# Designing a nanobody against a fungal GST domain protein

The target is a GST C-terminal domain-containing protein from Coemansia erecta.

Target sequence: MVARQVELRTQINDVYELALMHKIGSTEERKIVMEKFAGAARAIIRYHEKVLEANGGNGHYFGDRVTYMDIVVLAFFCALNGQIAADMPQALDFFSEQSAPLLNKVYTTTAREPALAEFVASFRK

Starting nanobody, numbered sequentially: QVQLVESGGGLVQAGGSLRLSCAASGFRNGGIPRAWYRQAPGKEREWVAAILGSGNYKKYADSVKGRFTISRDNAKNTVYLQMNSLKPEDTAVYYCYVPGFKDYWGQGTQVTVSA

All structures and binding effects here are computed rather than measured, and they may be mistaken.

## CDR2 and its neighbours

The first trial makes G55I at a CDR2 glycine with no steady hold on the target. The mutant is predicted to engage the target less tightly than the starting design. No reliable pose emerges, so perhaps the loop, as it stands, cannot accommodate a branched side chain.

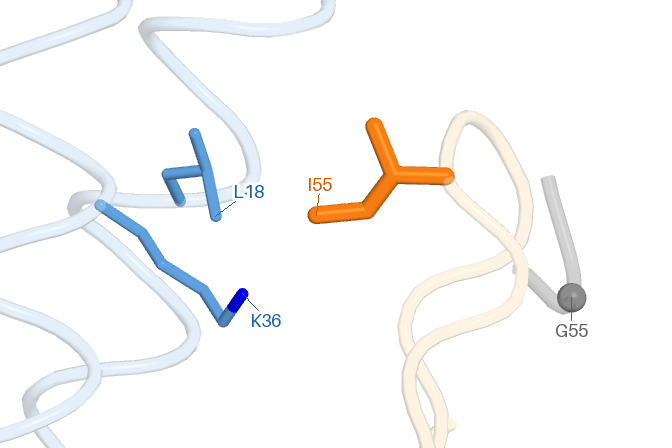
G55I laid onto the earlier pose near target L18 and K36, with the old side chain gray, the new one orange and target residues blue. Only one of the repeated predictions is pictured each time, with dashes for its possible hydrogen bonds; some don't hold up in repeat predictions, and the text doesn't count them.

Y57N replaces a CDR2 tyrosine that lies against target M21, V33 and K36. The substitution reduces predicted affinity. The pose becomes uncertain, plausibly because a small, polar asparagine cannot cover the greasy surface that the ring does.

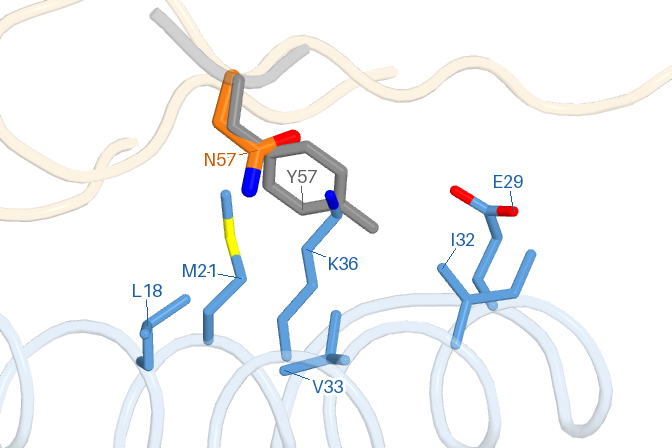
Y57N laid onto the earlier pose, with target M21, V33 and K36.

In L52F+Y57S+K59A+P99S, every replaced residue touches the target: L52 meets E17, L18 and M21, Y57 its same patch, K59 meets E29, and P99 meets L20 and I24. This binder likely ranks far below the starting design. It has no dependable pose, and although lost packing is a reasonable suspect, no single mutation can be blamed.

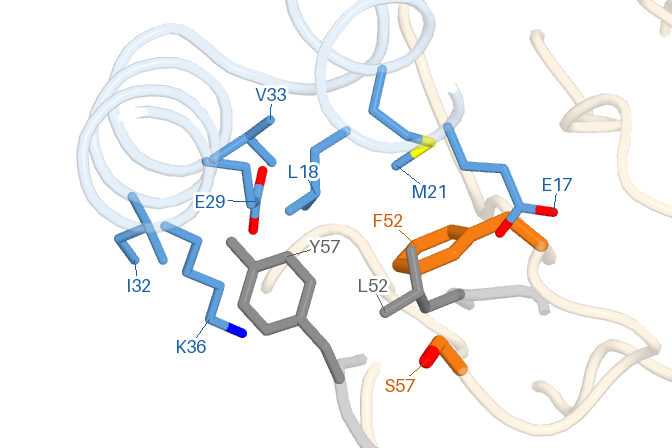
L52F and Y57S, with target E17, L18, M21, V33 and K36.

## Around target E17

I32Y changes a CDR1 isoleucine that only grazes target E17. Predicted affinity climbs, making this the best design so far. The tyrosine brushes target E17 and L20, while the binder's P33 gains contact with target M21. Such light touches explain little, though the loop may be seated better.

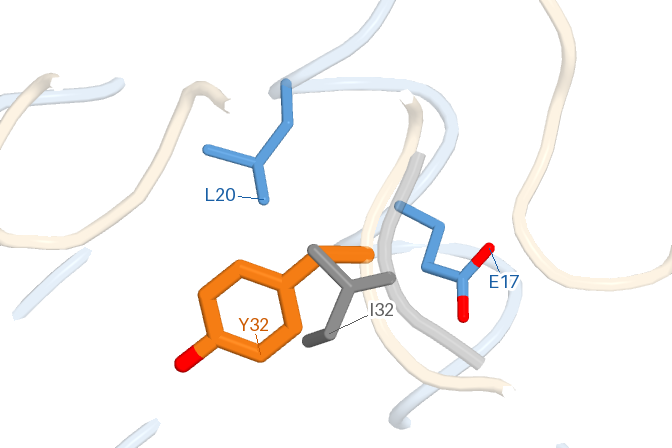
I32Y, with target E17 and L20.

L52G+G55I removes the leucine resting on target E17, L18 and M21 and again puts isoleucine at the free position 55. This binder is predicted to outbind the best design so far, and both mutations are kept. G52 makes only faint contact, but I55 now lies against target D14, E17 and L18. Its backbone hydrogen-bonds to E17, as do the backbone and side chain of binder S54.

Since G55I alone fared worse, removing the leucine probably gives the loop the room or flexibility to place I55. L52G is never tested alone, so read the two as a pair.

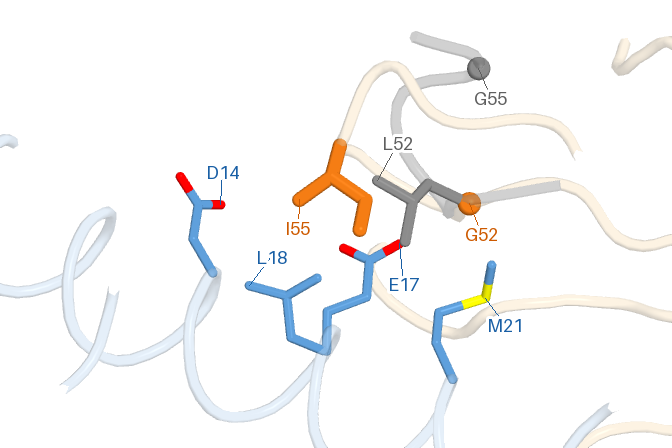
L52G+G55I, with the old binder laid onto the new pose beside target D14, E17, L18 and M21.

## CDR3 at target F123, and accompanying mutations

F101W enlarges a CDR3 ring that contacts target F123 and whose backbone hydrogen-bonds to target Q83. The mutant is expected to bind about as tightly as the best design so far, and is set aside. Tryptophan keeps the F123 contact without that hydrogen bond, suggesting that either aromatic ring serves.

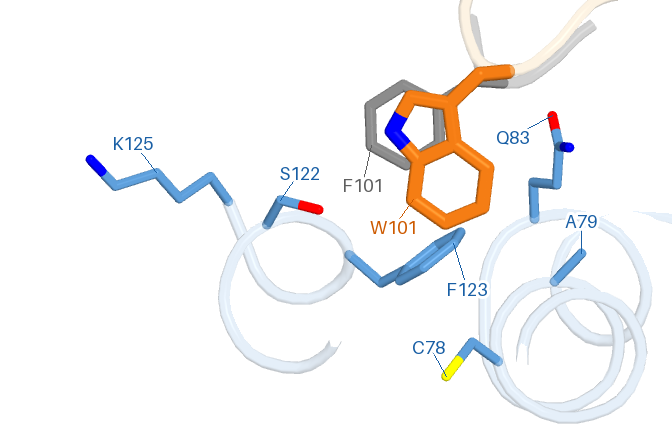
F101W, with target Q83 and F123.

R28T+G52A+K58T+F101W repeats that swap, changes R28 and K58, which make no steady target contact, and adds a methyl group where G52 skims target E17 and M21. The set is roughly neutral for predicted affinity and is not kept. A52 meets target E17 while I55 loses its packing there, possibly an even trade. Neither threonine engages the target, and W101 holds both Q83 and F123.

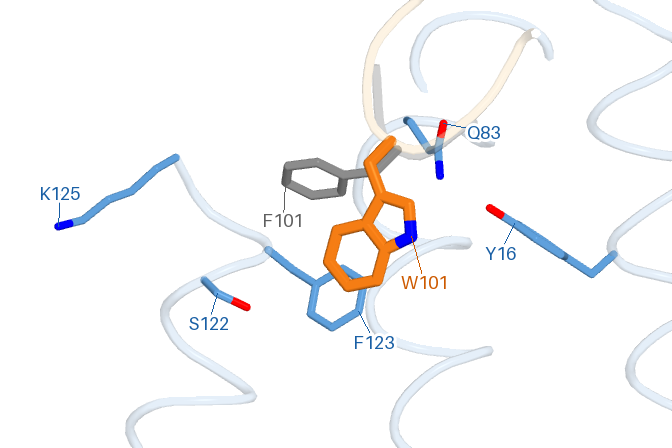
F101W, with target Y16, Q83, S122 and F123.

N29I+A50L+K58T+F101W combines the same changes at 58 and 101 with mutations at N29, which has no steady target contact, and A50, which touches target I24. The binder likely ranks above the best design so far, and all four mutations carry forward.

L50 reaches target M21 as well as I24. Binder Y32 gains target Y16 and P33 gains I24, while binder K59 gives up M21 and I24. W101 stays on F123, and I29 and T58 remain unengaged. Leucine filling a hydrophobic gap is the most plausible explanation, but no trial isolates it.

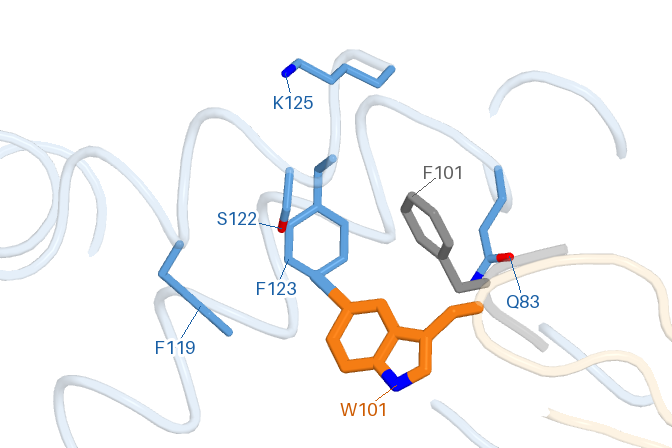
F101W, with target Q83, F119 and F123.

## CDR1 and CDR3 along the target helix

G31S+P33L alters a glycine that brushes target E17 and a proline nestled among target E17, L20, M21 and I24. Predicted affinity falls steeply. No trustworthy pose remains. Proline's compact ring may both fit this surface and shape the loop, though the serine could also be responsible.

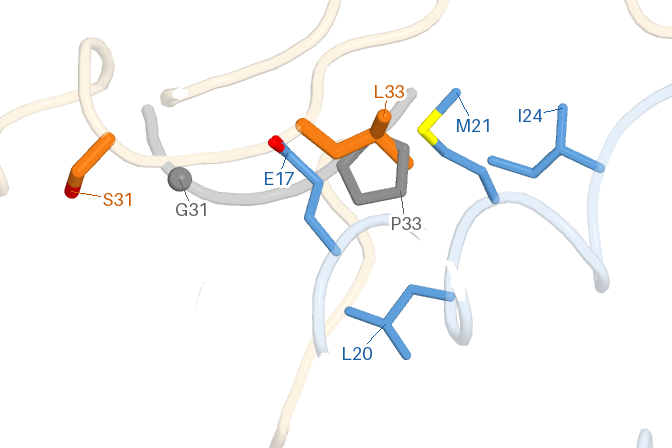
G31S+P33L, with target E17, L20, M21 and I24.

Y32L replaces the ring now lying against target Y16 and L20. The mutant is predicted to match the best design so far, which keeps its tyrosine. Leucine touches Y16, E17 and L20 lightly, and binder S54 loses its side-chain bond to E17. An aromatic ring seems dispensable here, although the contacts do not explain why isoleucine fared worse earlier.

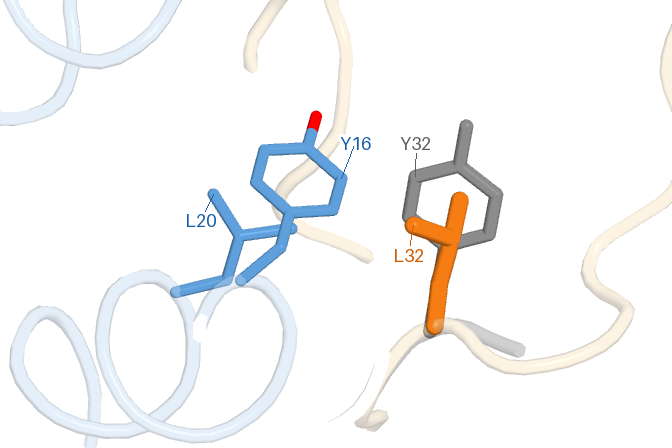
Y32L, with target Y16 and L20.

G100P changes a CDR3 glycine whose backbone hydrogen-bonds to target Q83. The mutant is predicted to engage the target far less tightly than the best design so far. That bond survives and binder I55 gains target M21, but Y32 loses target Y16, P99 loses target L20, and framework Y37 loses its bond to the target's G25 backbone. Proline restricts backbone angles, so it probably distorts the loop and shifts the whole binder.

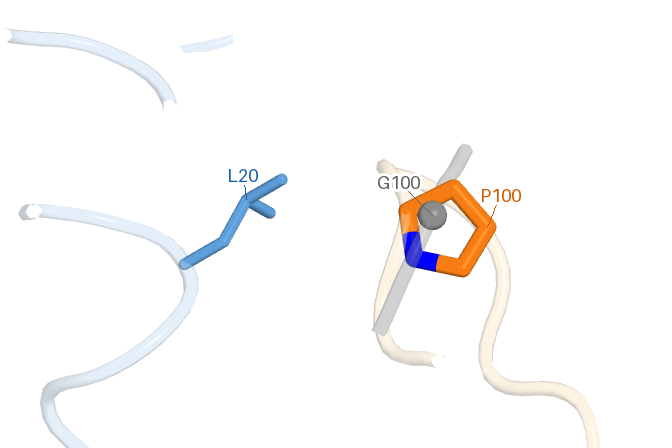
G100P, with target L20.

Y32M+R34M+W101Y+D103Y replaces Y32 on target Y16 and L20, R34 at the fringe of target I24, W101 on target F123, and D103, which forms a salt bridge with target K23. Together they greatly reduce predicted affinity.

M32 only grazes L20, and M34 has no steady contact. Y101 keeps F123 and hydrogen-bonds to target Q83 and the S122 backbone, while Y103 bonds to target D87. Binder P33 loses I24 and P99 loses K23. The new bonds may not repay the lost charge pair and packing, but the causes cannot be separated.

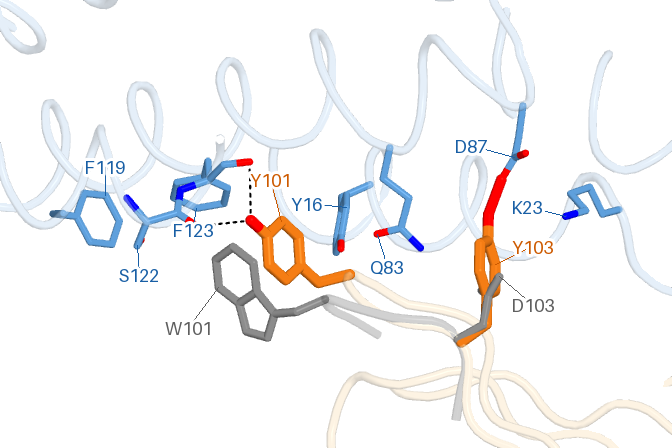
W101Y and D103Y, with target K23, Q83, D87, S122 and F123.

## The surface around target M21 and E29

G52L+K59F restores leucine where glycine skims target E17 and M21, and replaces the lysine lying against target E29. This binder likely ranks far below the best design so far. Its pose is unresolved. The mutant recreates the L52 and I55 pairing of the first trial, and phenylalanine may also suit an acidic neighbour poorly.

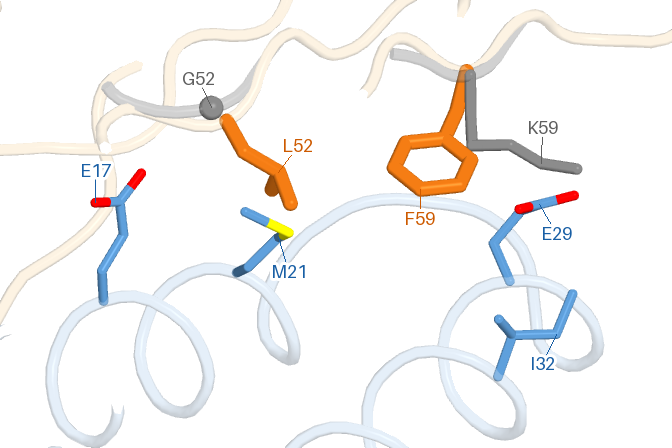
G52L+K59F laid onto the earlier pose, with target E17, M21 and E29.

Y32F+P33I+S54T+P99A changes Y32 on target Y16 and L20, P33 on its patch around target M21, S54 with its bonds to target E17, and P99 on target L20, K23 and I24. Predicted affinity drops sharply. No convincing pose is found. Losing both prolines could loosen the loops, though the other mutations may contribute.

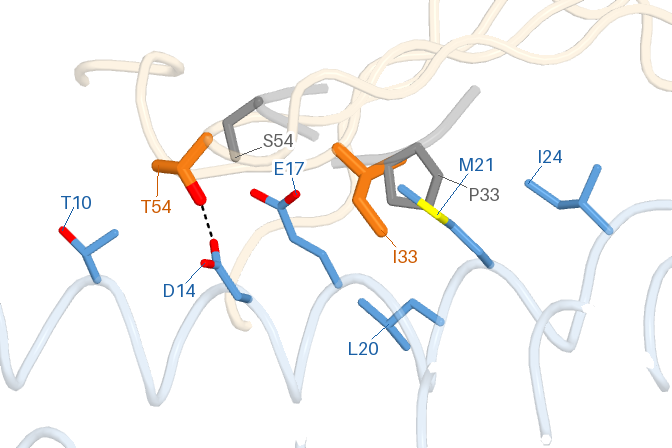
P33I and S54T, with target D14, E17, L20, M21 and I24.

L50F enlarges the leucine that spans target M21 and I24. The mutant is predicted to underperform the best design so far. Phenylalanine keeps only I24. Although binder I55 gains M21, Y57 loses target V33 and Y37 loses its bond to target G25. The rigid ring is probably too bulky for this space.

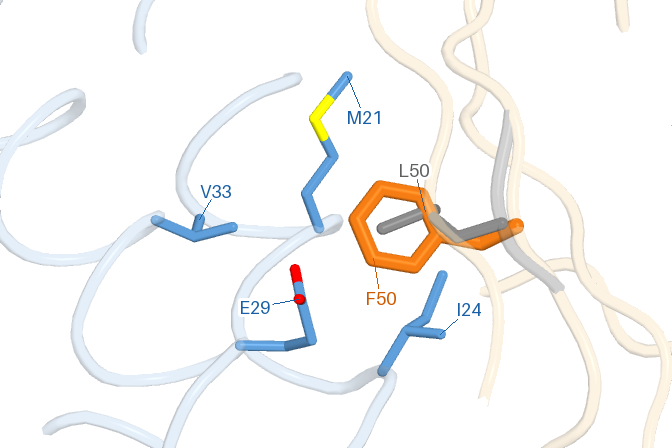
L50F, with target M21, I24, E29 and V33.

P33L+R34Y+L50Y+W101M replaces the proline on target E17, L20, M21 and I24, the arginine grazing I24, the leucine on M21 and I24, and the tryptophan on target F123. The mutant is expected to bind far less tightly than the best design so far.

L33 keeps all but E17, Y34 makes no steady contact, and M101 stays on F123. Y50 keeps its packing and hydrogen-bonds to target E29, and binder S54 gains a bond to target D14. However, binder Y32 loses Y16 and L20, and A35 loses I24. Extra bulk at 33 and 50 may be prying CDR1 away.

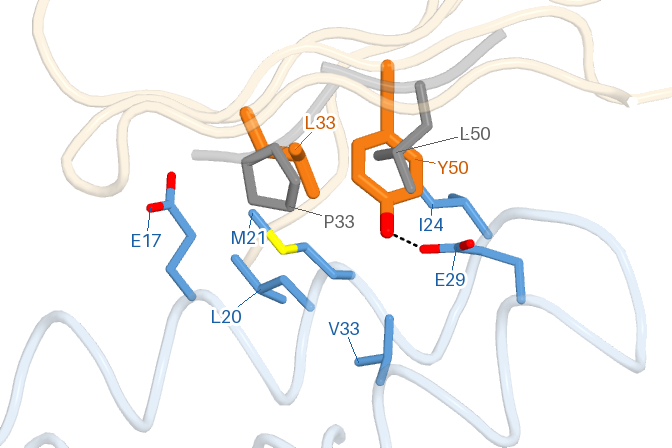
P33L and L50Y, with target E17, L20, M21, I24 and E29.

## The edge at target Q83 and F123

W101T puts a small polar residue in place of the ring on target F123. The substitution reduces predicted affinity. Threonine loses F123 and merely brushes target Q83, and binder P99 loses target K23. It is probably too short to do the job that phenylalanine and tryptophan share.

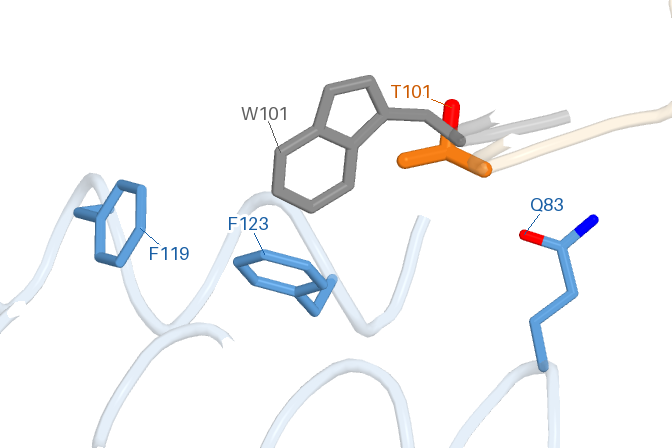
W101T, with target Q83, F119 and F123.

## What the target wants

The best design overall carries N29I+I32Y+A50L+L52G+G55I+K58T+F101W. It has a confidently modelled interface and is predicted to bind far better than the start.

Final sequence: QVQLVESGGGLVQAGGSLRLSCAASGFRIGGYPRAWYRQAPGKEREWVALIGGSINYTKYADSVKGRFTISRDNAKNTVYLQMNSLKPEDTAVYYCYVPGWKDYWGQGTQVTVSA

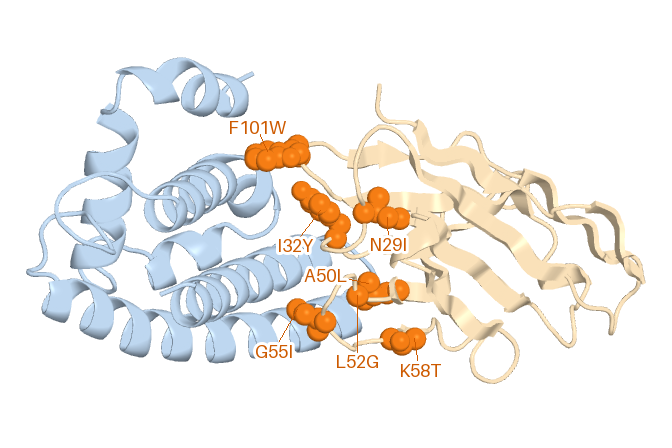
The final complex, with the target pale blue, the binder pale orange and the side chains that differ from the start as orange spheres.

The predictions favor close hydrophobic cover of target L20, M21 and I24, supplied by binder P33, A35, W47, L50, Y97 and P99. Leucine suits position 50 better than an aromatic ring, and tyrosine or leucine serves at 32. In CDR2 they favor I55 paired with glycine, or perhaps alanine, at 52, hydrogen bonds from residues 53 to 55 to target E17, and the Y57 ring across target M21, V33 and K36. In CDR3 they favor glycine at 100 and a large aromatic at 101 against target F123.

The predictions argue against leucine at 52 alongside I55, asparagine at 57, proline at 100 and threonine at 101. Binder P33, P99, K59 beside target E29, and D103 paired with target K23 also look worth keeping, though they were only ever changed together with other residues.